Redesigning a minibinder against a Bacillus GCN5 family acetyltransferase

The target is a Bacillus GCN5 family acetyltransferase, or possibly one domain of it: MYFQRINLNKHEETAVSFWKDSFIASFGTADGFNREEYLSWLSGQIQRFPDGFVMAYHMQQPIGQLELSIKTYQHKEIGYVHLYYIIPQERGRGYGSKLDAYAQDFFRTYGVTEYHLRVSPSNKGALTFYRKQNMQALGLESDGKVIRMRGEVQQK

The starting binder has 83 residues: MLRVILKISEEQLEAFLEKLEKIGNVSVARDGGSYILTVIYRSKDEKKLKAAGARIFQVFMMLSDEFEDSDDNEFKEVVEDDQ

A model of the two together, with the target as the first chain:
Amino acid sequence: MYFQRINLNKHEETAVSFWKDSFIASFGTADGFNREEYLSWLSGQIQRFPDGFVMAYHMQQPIGQLELSIKTYQHKEIGYVHLYYIIPQERGRGYGSKLDAYAQDFFRTYGVTEYHLRVSPSNKGALTFYRKQNMQALGLESDGKVIRMRGEVQQK
Amino acid sequence: MLRVILKISEEQLEAFLEKLEKIGNVSVARDGGSYILTVIYRSKDEKKLKAAGARIFQVFMMLSDEFEDSDDNEFKEVVEDDQ
């Protein structure tokens, strides 16, 4: 597995496809997905965090995507995961640990000590995976639509 | 009928209005240092109500990511029976 910075001239369709699949997992349908809103947001994030927005490859094929940023939460700088995605046919092959290692390196570069993500309570597979990564649930947000989870940035 | 209630800051107001007015009817009320946005979307088609709710939530999450003062933002969705 290797990573490349997302380049919208090269990766636009793949990024839209992976984000849309994650959207379907969260909402049960693609019908509310808006491509233009996603790509506008993605373009701004890439300018801010070029090493946080990466396509994951195996044997020259895109198989996953990370979207990582740094945010302020309750007056503290934290790492944040917007997307943690592997295509269905490549799941359960240890690639999740490789994505985690990349994310840990990214967060260490910014000197943050913790990172958060938000995940649908109905996404049992993702919840199981995040708990195996030693993430802790902090609570429900957005009227119960998501759980905020916290992980530690491991020091080397 | 779908009703979505958002609480956001003044800094965020213009960006949220621009996106949300493309989705439904938006009313605005000031609540101290915050703003309450109520988005109304009307349809008899349950699939359209669900799609509108999902789009509004995606807008909420993505725009909240763009502002430093967004950790106090609130989101509530209500689907009402028109019977």

All structures and binding outcomes here are computed, with nothing measured at the bench. The binder lays its second helix across an aromatic surface, with A54 against target F23 and F27, F57 between target F27 and V146, and M62 among target W19, Y38 and W41. Charged pairs flank these contacts, including binder D65 with target K71 and R118, and binder E77 with target K145. Each candidate is made from the working design, the best so far, and replaces it only if predicted to bind better.

1. Carrying S70E and D71E, the modelled complex appears less stable than the starting one. Binder loop residue S70 has no regular partner, whereas E70 forms salt bridges with target K71, R118 and R148. Binder E71 keeps the aspartate's contacts with target Y73 and the Q74 backbone, and adds packing against Q74. These gains do not explain the decline.

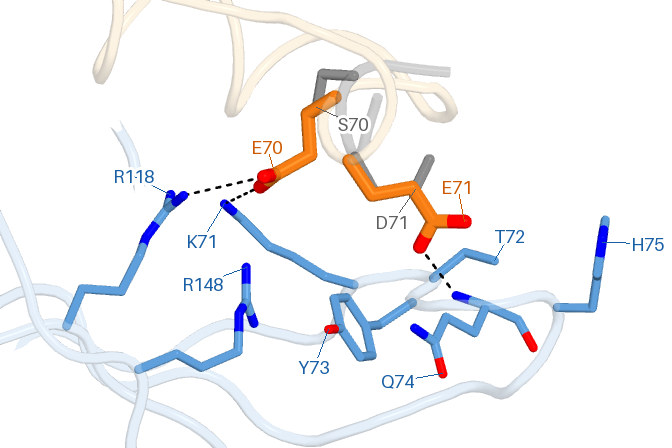
S70E and D71E near target K71, Y73, Q74, R118 and R148, with old side chains gray, new ones orange and target residues blue. Here and below, any dashes link polar atoms that lie close in one sampled model; only those that persist from model to model count as bonds in the text.

2. The next change is L63T, and the predicted outcome is a steep decline in binding. L63 lies on the binder's second helix without consistently touching the target, yet with threonine there the binder cannot be placed reliably. Lost interface packing is therefore an unlikely explanation.

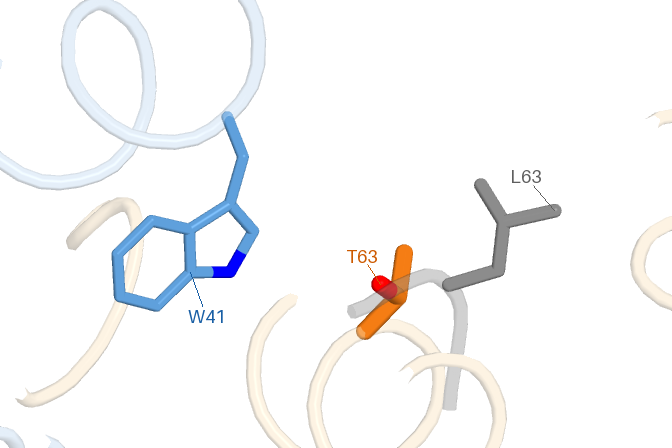
L63T near target W41, overlaid on the earlier pose.

3. Modelling suggests that, with A54I and E66D, the binder roughly retains its affinity. Isoleucine meets the same target rings as alanine, F23 and F27. Farther along the helix, the shorter acid trades a glancing contact with target W41 for a hydrogen bond to Q45. Both changes seem tolerated, but neither is kept.

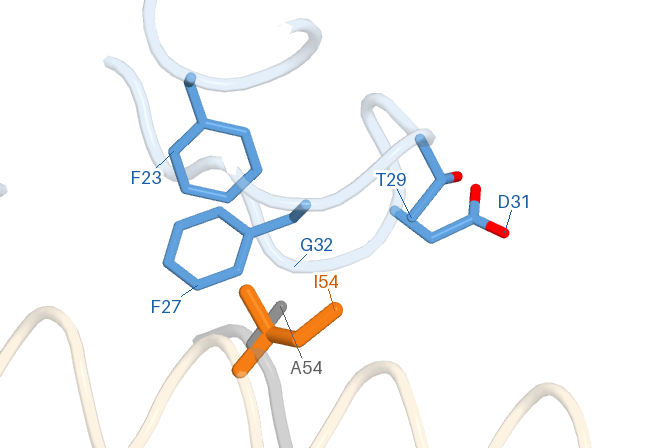
A54I beside target F23 and F27.

4. Per the model, binding after S70E alone moves downward. The previously unengaged loop position again pairs with target K71 and R118, while binder Q58 gains contacts with target W19 and N34. Perhaps the salt bridges fail to repay the cost of desolvating the charges and ordering the loop.

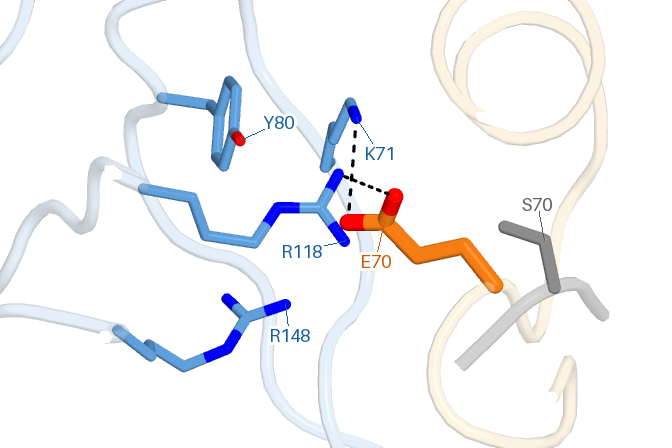
S70E among target K71, Y80, R118 and R148.

5. For this binder, A54Y with Q58Y is predicted to hinder binding severely. Binder Y54 keeps target F27 but exchanges F23 for T29. Binder Y58 retains the glutamine's contact with target F23, and both packs against and hydrogen-bonds to W19. Two large rings a helical turn apart may disturb how the helix sits, though neither can be blamed individually.

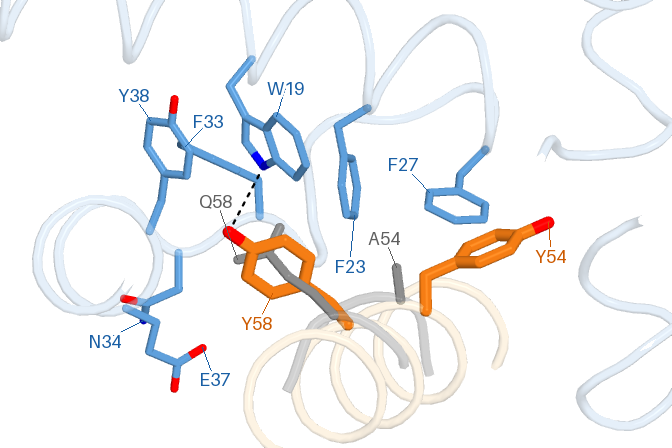
A54Y and Q58Y with target W19, F23, F27 and Y38.

6. As for R55Y and F57D, predicted binding suffers badly. Binder R55 originally rests against target G32 and pairs with E37, while binder F57 nestles among target F27, S142, K145 and V146. The candidate has no dependable binding arrangement. Putting a carboxylate into the largely nonpolar space the ring occupied is a plausible cause, although the tyrosine may contribute.

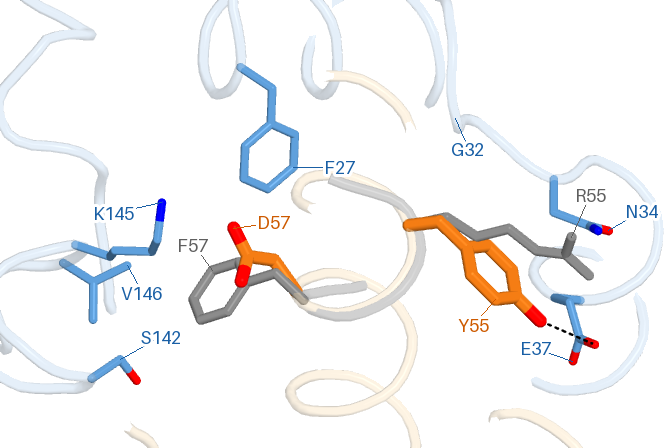
R55Y and F57D with target F27, G32, E37, K145 and V146.

7. With R55N and L63T, the modelled complex appears more stable, and this becomes the working design. Binder N55 stays against target G32 but gives up the salt bridge to E37. That target glutamate now meets binder M62 and brushes T63, while binder Q58 hydrogen-bonds to the target N34 backbone. Since L63T alone does so poorly, the gain seems to need R55N, whose shorter side chain may let the helix settle differently.

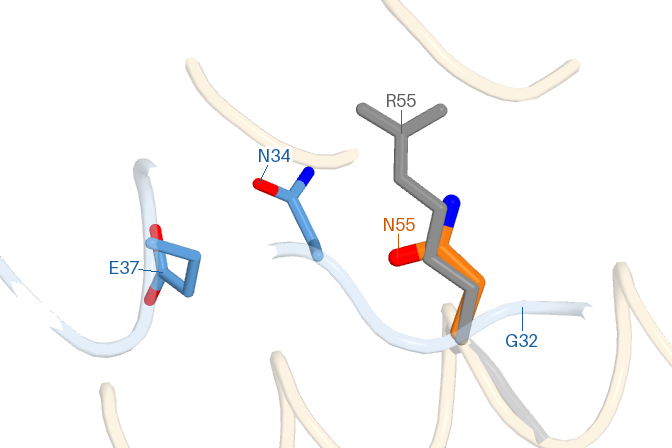
R55N beside target G32, N34 and E37.

8. A51L and F57L are introduced together, and the computed result is a large drop in binding. Binder A51 had rested on target D31, and binder F57 against target F27 and V146, but the complex now becomes uncertain. Leucine may be too bulky at the first position, or a poor substitute for a flat ring at the second.

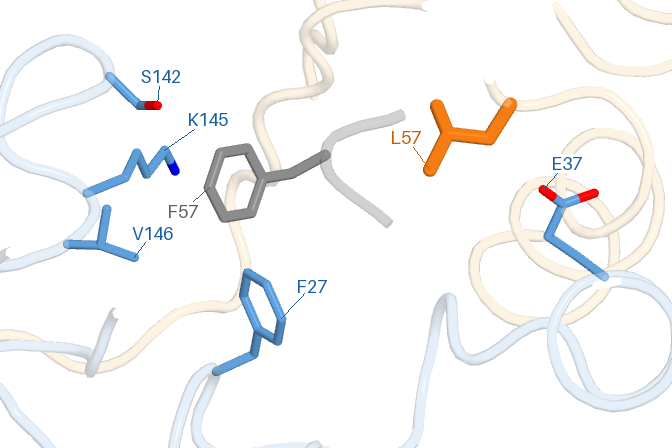
F57L near target F27, S142, K145 and V146, overlaid on the earlier pose.

9. Modelling suggests that D71E alone leaves affinity about where it was. Either acid in this binder loop lies against target Y73 and hydrogen-bonds to the Q74 backbone. The extra methylene adds packing with target Q74 to no evident benefit, and the change is set aside.

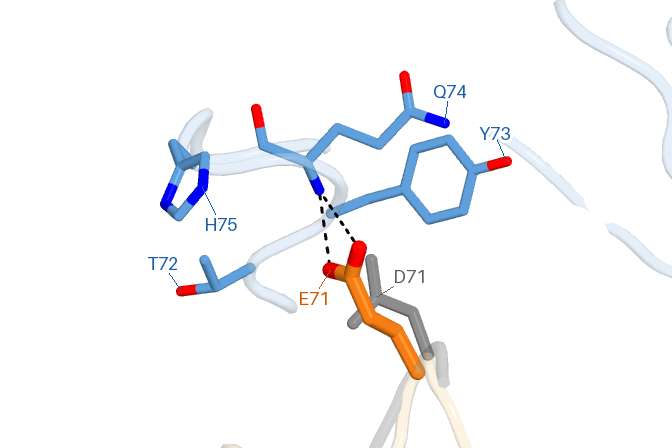
D71E beside target Y73 and Q74.

10. After L13K, predicted binding moves upward, and the lysine is carried forward. This position on the binder's first helix makes no persistent target contact before or after, so the interface does not explain the gain. An effect on the binder's own fold or charge is possible.

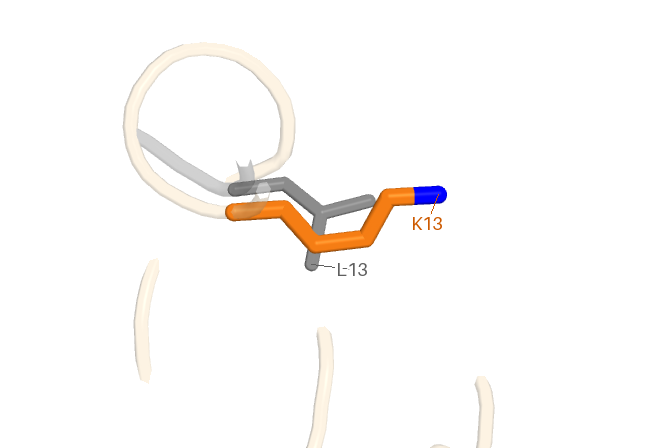
L13K, with no target residue close enough to draw.

11. Together, V59I and D71E are predicted to help binding, and both join the working design. On the second helix, V59 only grazes target E37, whereas the larger isoleucine packs against it. Binder E71 again adds contact with target Q74. Because D71E alone is neutral in candidate 9, isoleucine is the likelier contributor, though it is not tested separately.

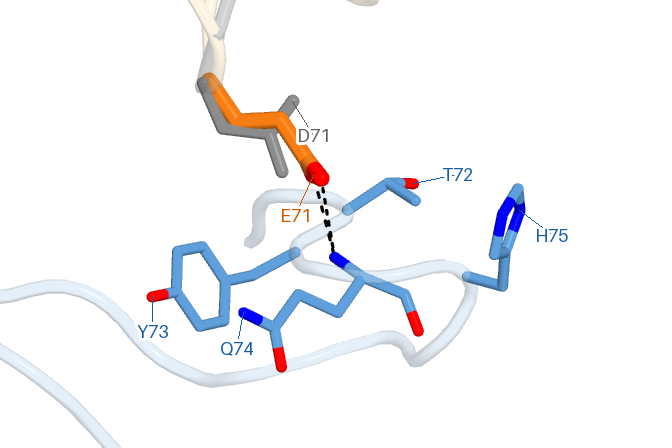
D71E alongside target T72, Y73, Q74 and H75.

12. In the case of S34D and S70E, computed binding suffers greatly, and no convincing complex emerges. Neither serine, in the binder's third strand or its loop, has a regular target partner. The result agrees with the earlier S70E losses, but the share due to S34D is unknown.

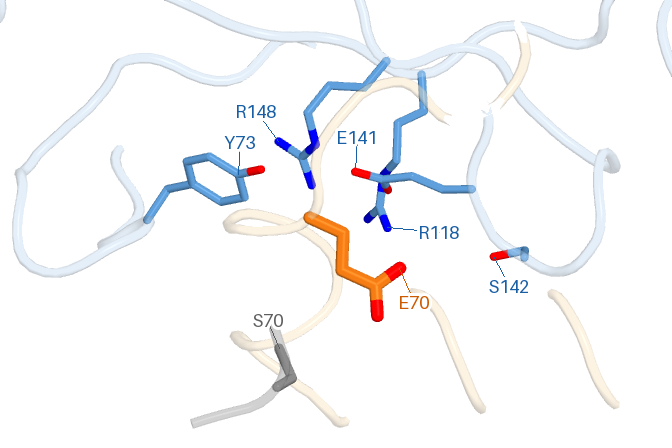
S70E near target Y73, R118, E141 and R148, overlaid on the earlier pose.

13. Carrying S9K, the modelled complex appears far less stable than the working design. Binder S9 sits in a loop without lasting target contacts, yet lysine leaves the binder's placement unresolved. The serine might help shape the approach to the first helix, but the contacts offer no explanation.

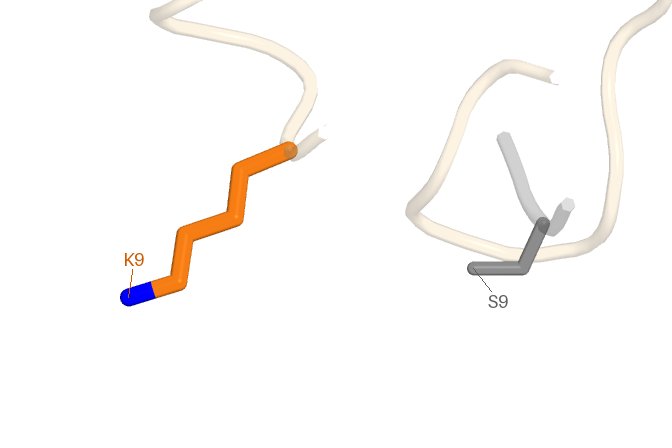
S9K overlaid on the earlier pose, with no target residue nearby.

14. N25S and V28A alter the binder's second strand, and the predicted outcome is a sharp decline. Neither original residue engages the target steadily, and the candidate cannot be positioned with confidence. Valine suits strands better than alanine does, so a weakened sheet is one possibility, although the two changes are not separated.

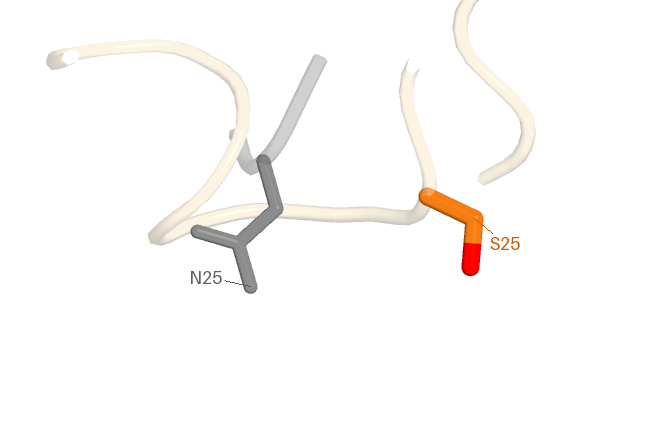
N25S overlaid on the earlier pose, with no target residue nearby.

15. Modelling suggests that, with S9K and S27T, the binder loses much of its affinity. No well-defined complex remains, although neither the loop serine nor the second-strand serine had a stable target contact. S9K is damaging by itself, so this pair says little about S27T.

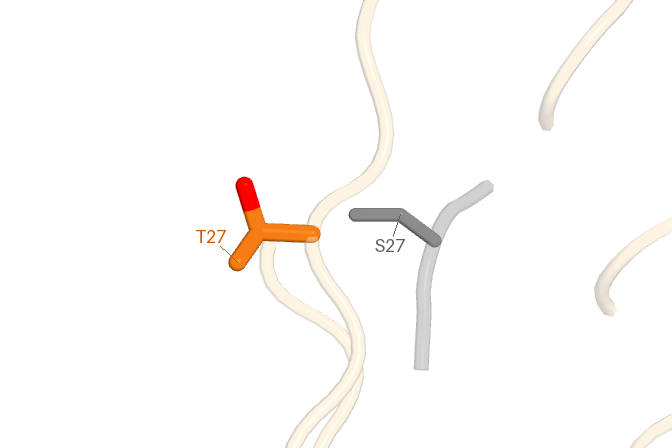
S27T overlaid on the earlier pose, with no target residue nearby.

16. Per the model, binding after A54M and F75R falls a long way, leaving the binding geometry uncertain. Methionine must fit where alanine met target F23 and F27. On the binder's fourth strand, arginine replaces a ring lying against target S142 and K145, and could repel that lysine. Either change might be responsible.

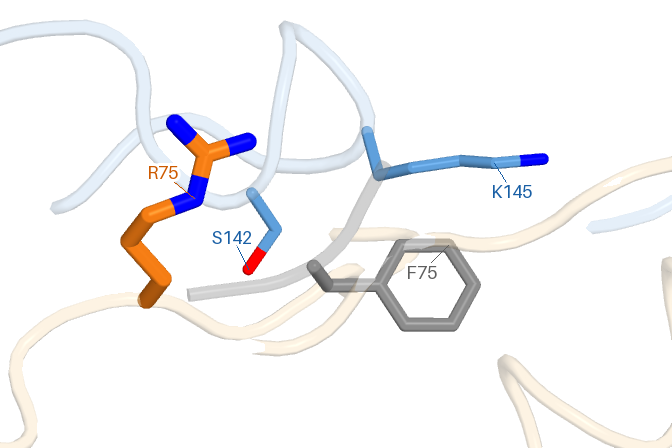
F75R near target S142 and K145, overlaid on the earlier pose.

17. On its own, S27T is predicted to hinder binding greatly. Neither serine nor threonine at this strand position holds a target contact, yet the binder docks differently. The added methyl group may act through the binder's fold, which the interface contacts cannot establish.

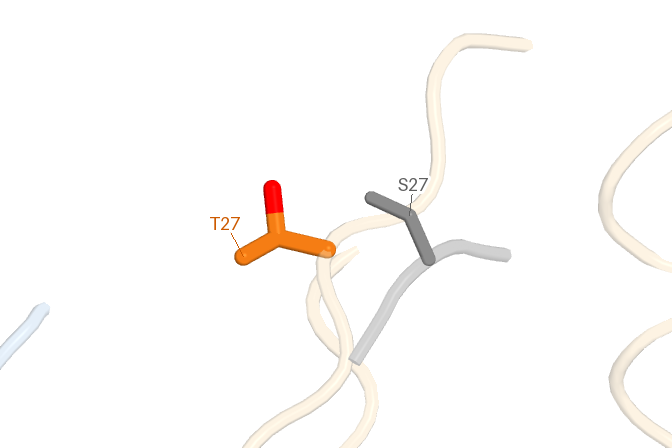
S27T with the old binder overlaid on the new pose and no target residue nearby.

The best design is candidate 11, which carries L13K, R55N, V59I, L63T and D71E and is predicted to bind far better than the start, with a confidently modelled interface: MLRVILKISEEQKEAFLEKLEKIGNVSVARDGGSYILTVIYRSKDEKKLKAAGANIFQIFMMTSDEFEDSEDNEFKEVVEDDQ

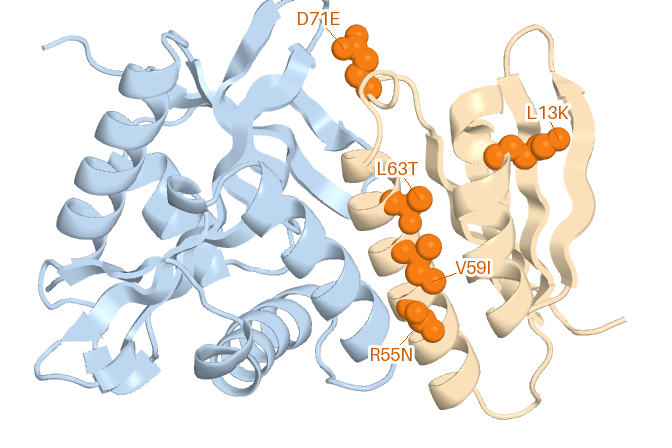
The final complex, with the target pale blue, the binder pale orange and the changed side chains as orange spheres.

The predictions favor a helix that fits closely over the target's aromatic surface. Binder position 54 takes alanine against target F23 and F27, with isoleucine apparently tolerated. Binder F57 supplies a ring between target F27 and V146, Q58 meets target W19, F23 and N34, and the flexible, nonpolar M62 lies among target W19, Y38 and W41. Alongside them, the favored combination has a short, neutral N55 hydrogen-bonding to target N34, while target E37 receives packing from binder I59, a hydrogen bond from T63 and a salt bridge from K19.

Around the edge, the best model pairs binder acids D65, E68 and E77 with target K71, R48 and K145, respectively. It also keeps the binder's F75 ring against target K145, and an acid at binder position 71 beside target Y73 and Q74. The predictions disfavor glutamate at binder position 70 despite its salt bridges, paired tyrosines at 54 and 58, and every tested pair of changes that removes F57 or F75. Away from the interface, they favor lysine at binder position 13 and keeping S9 and the second strand as they are.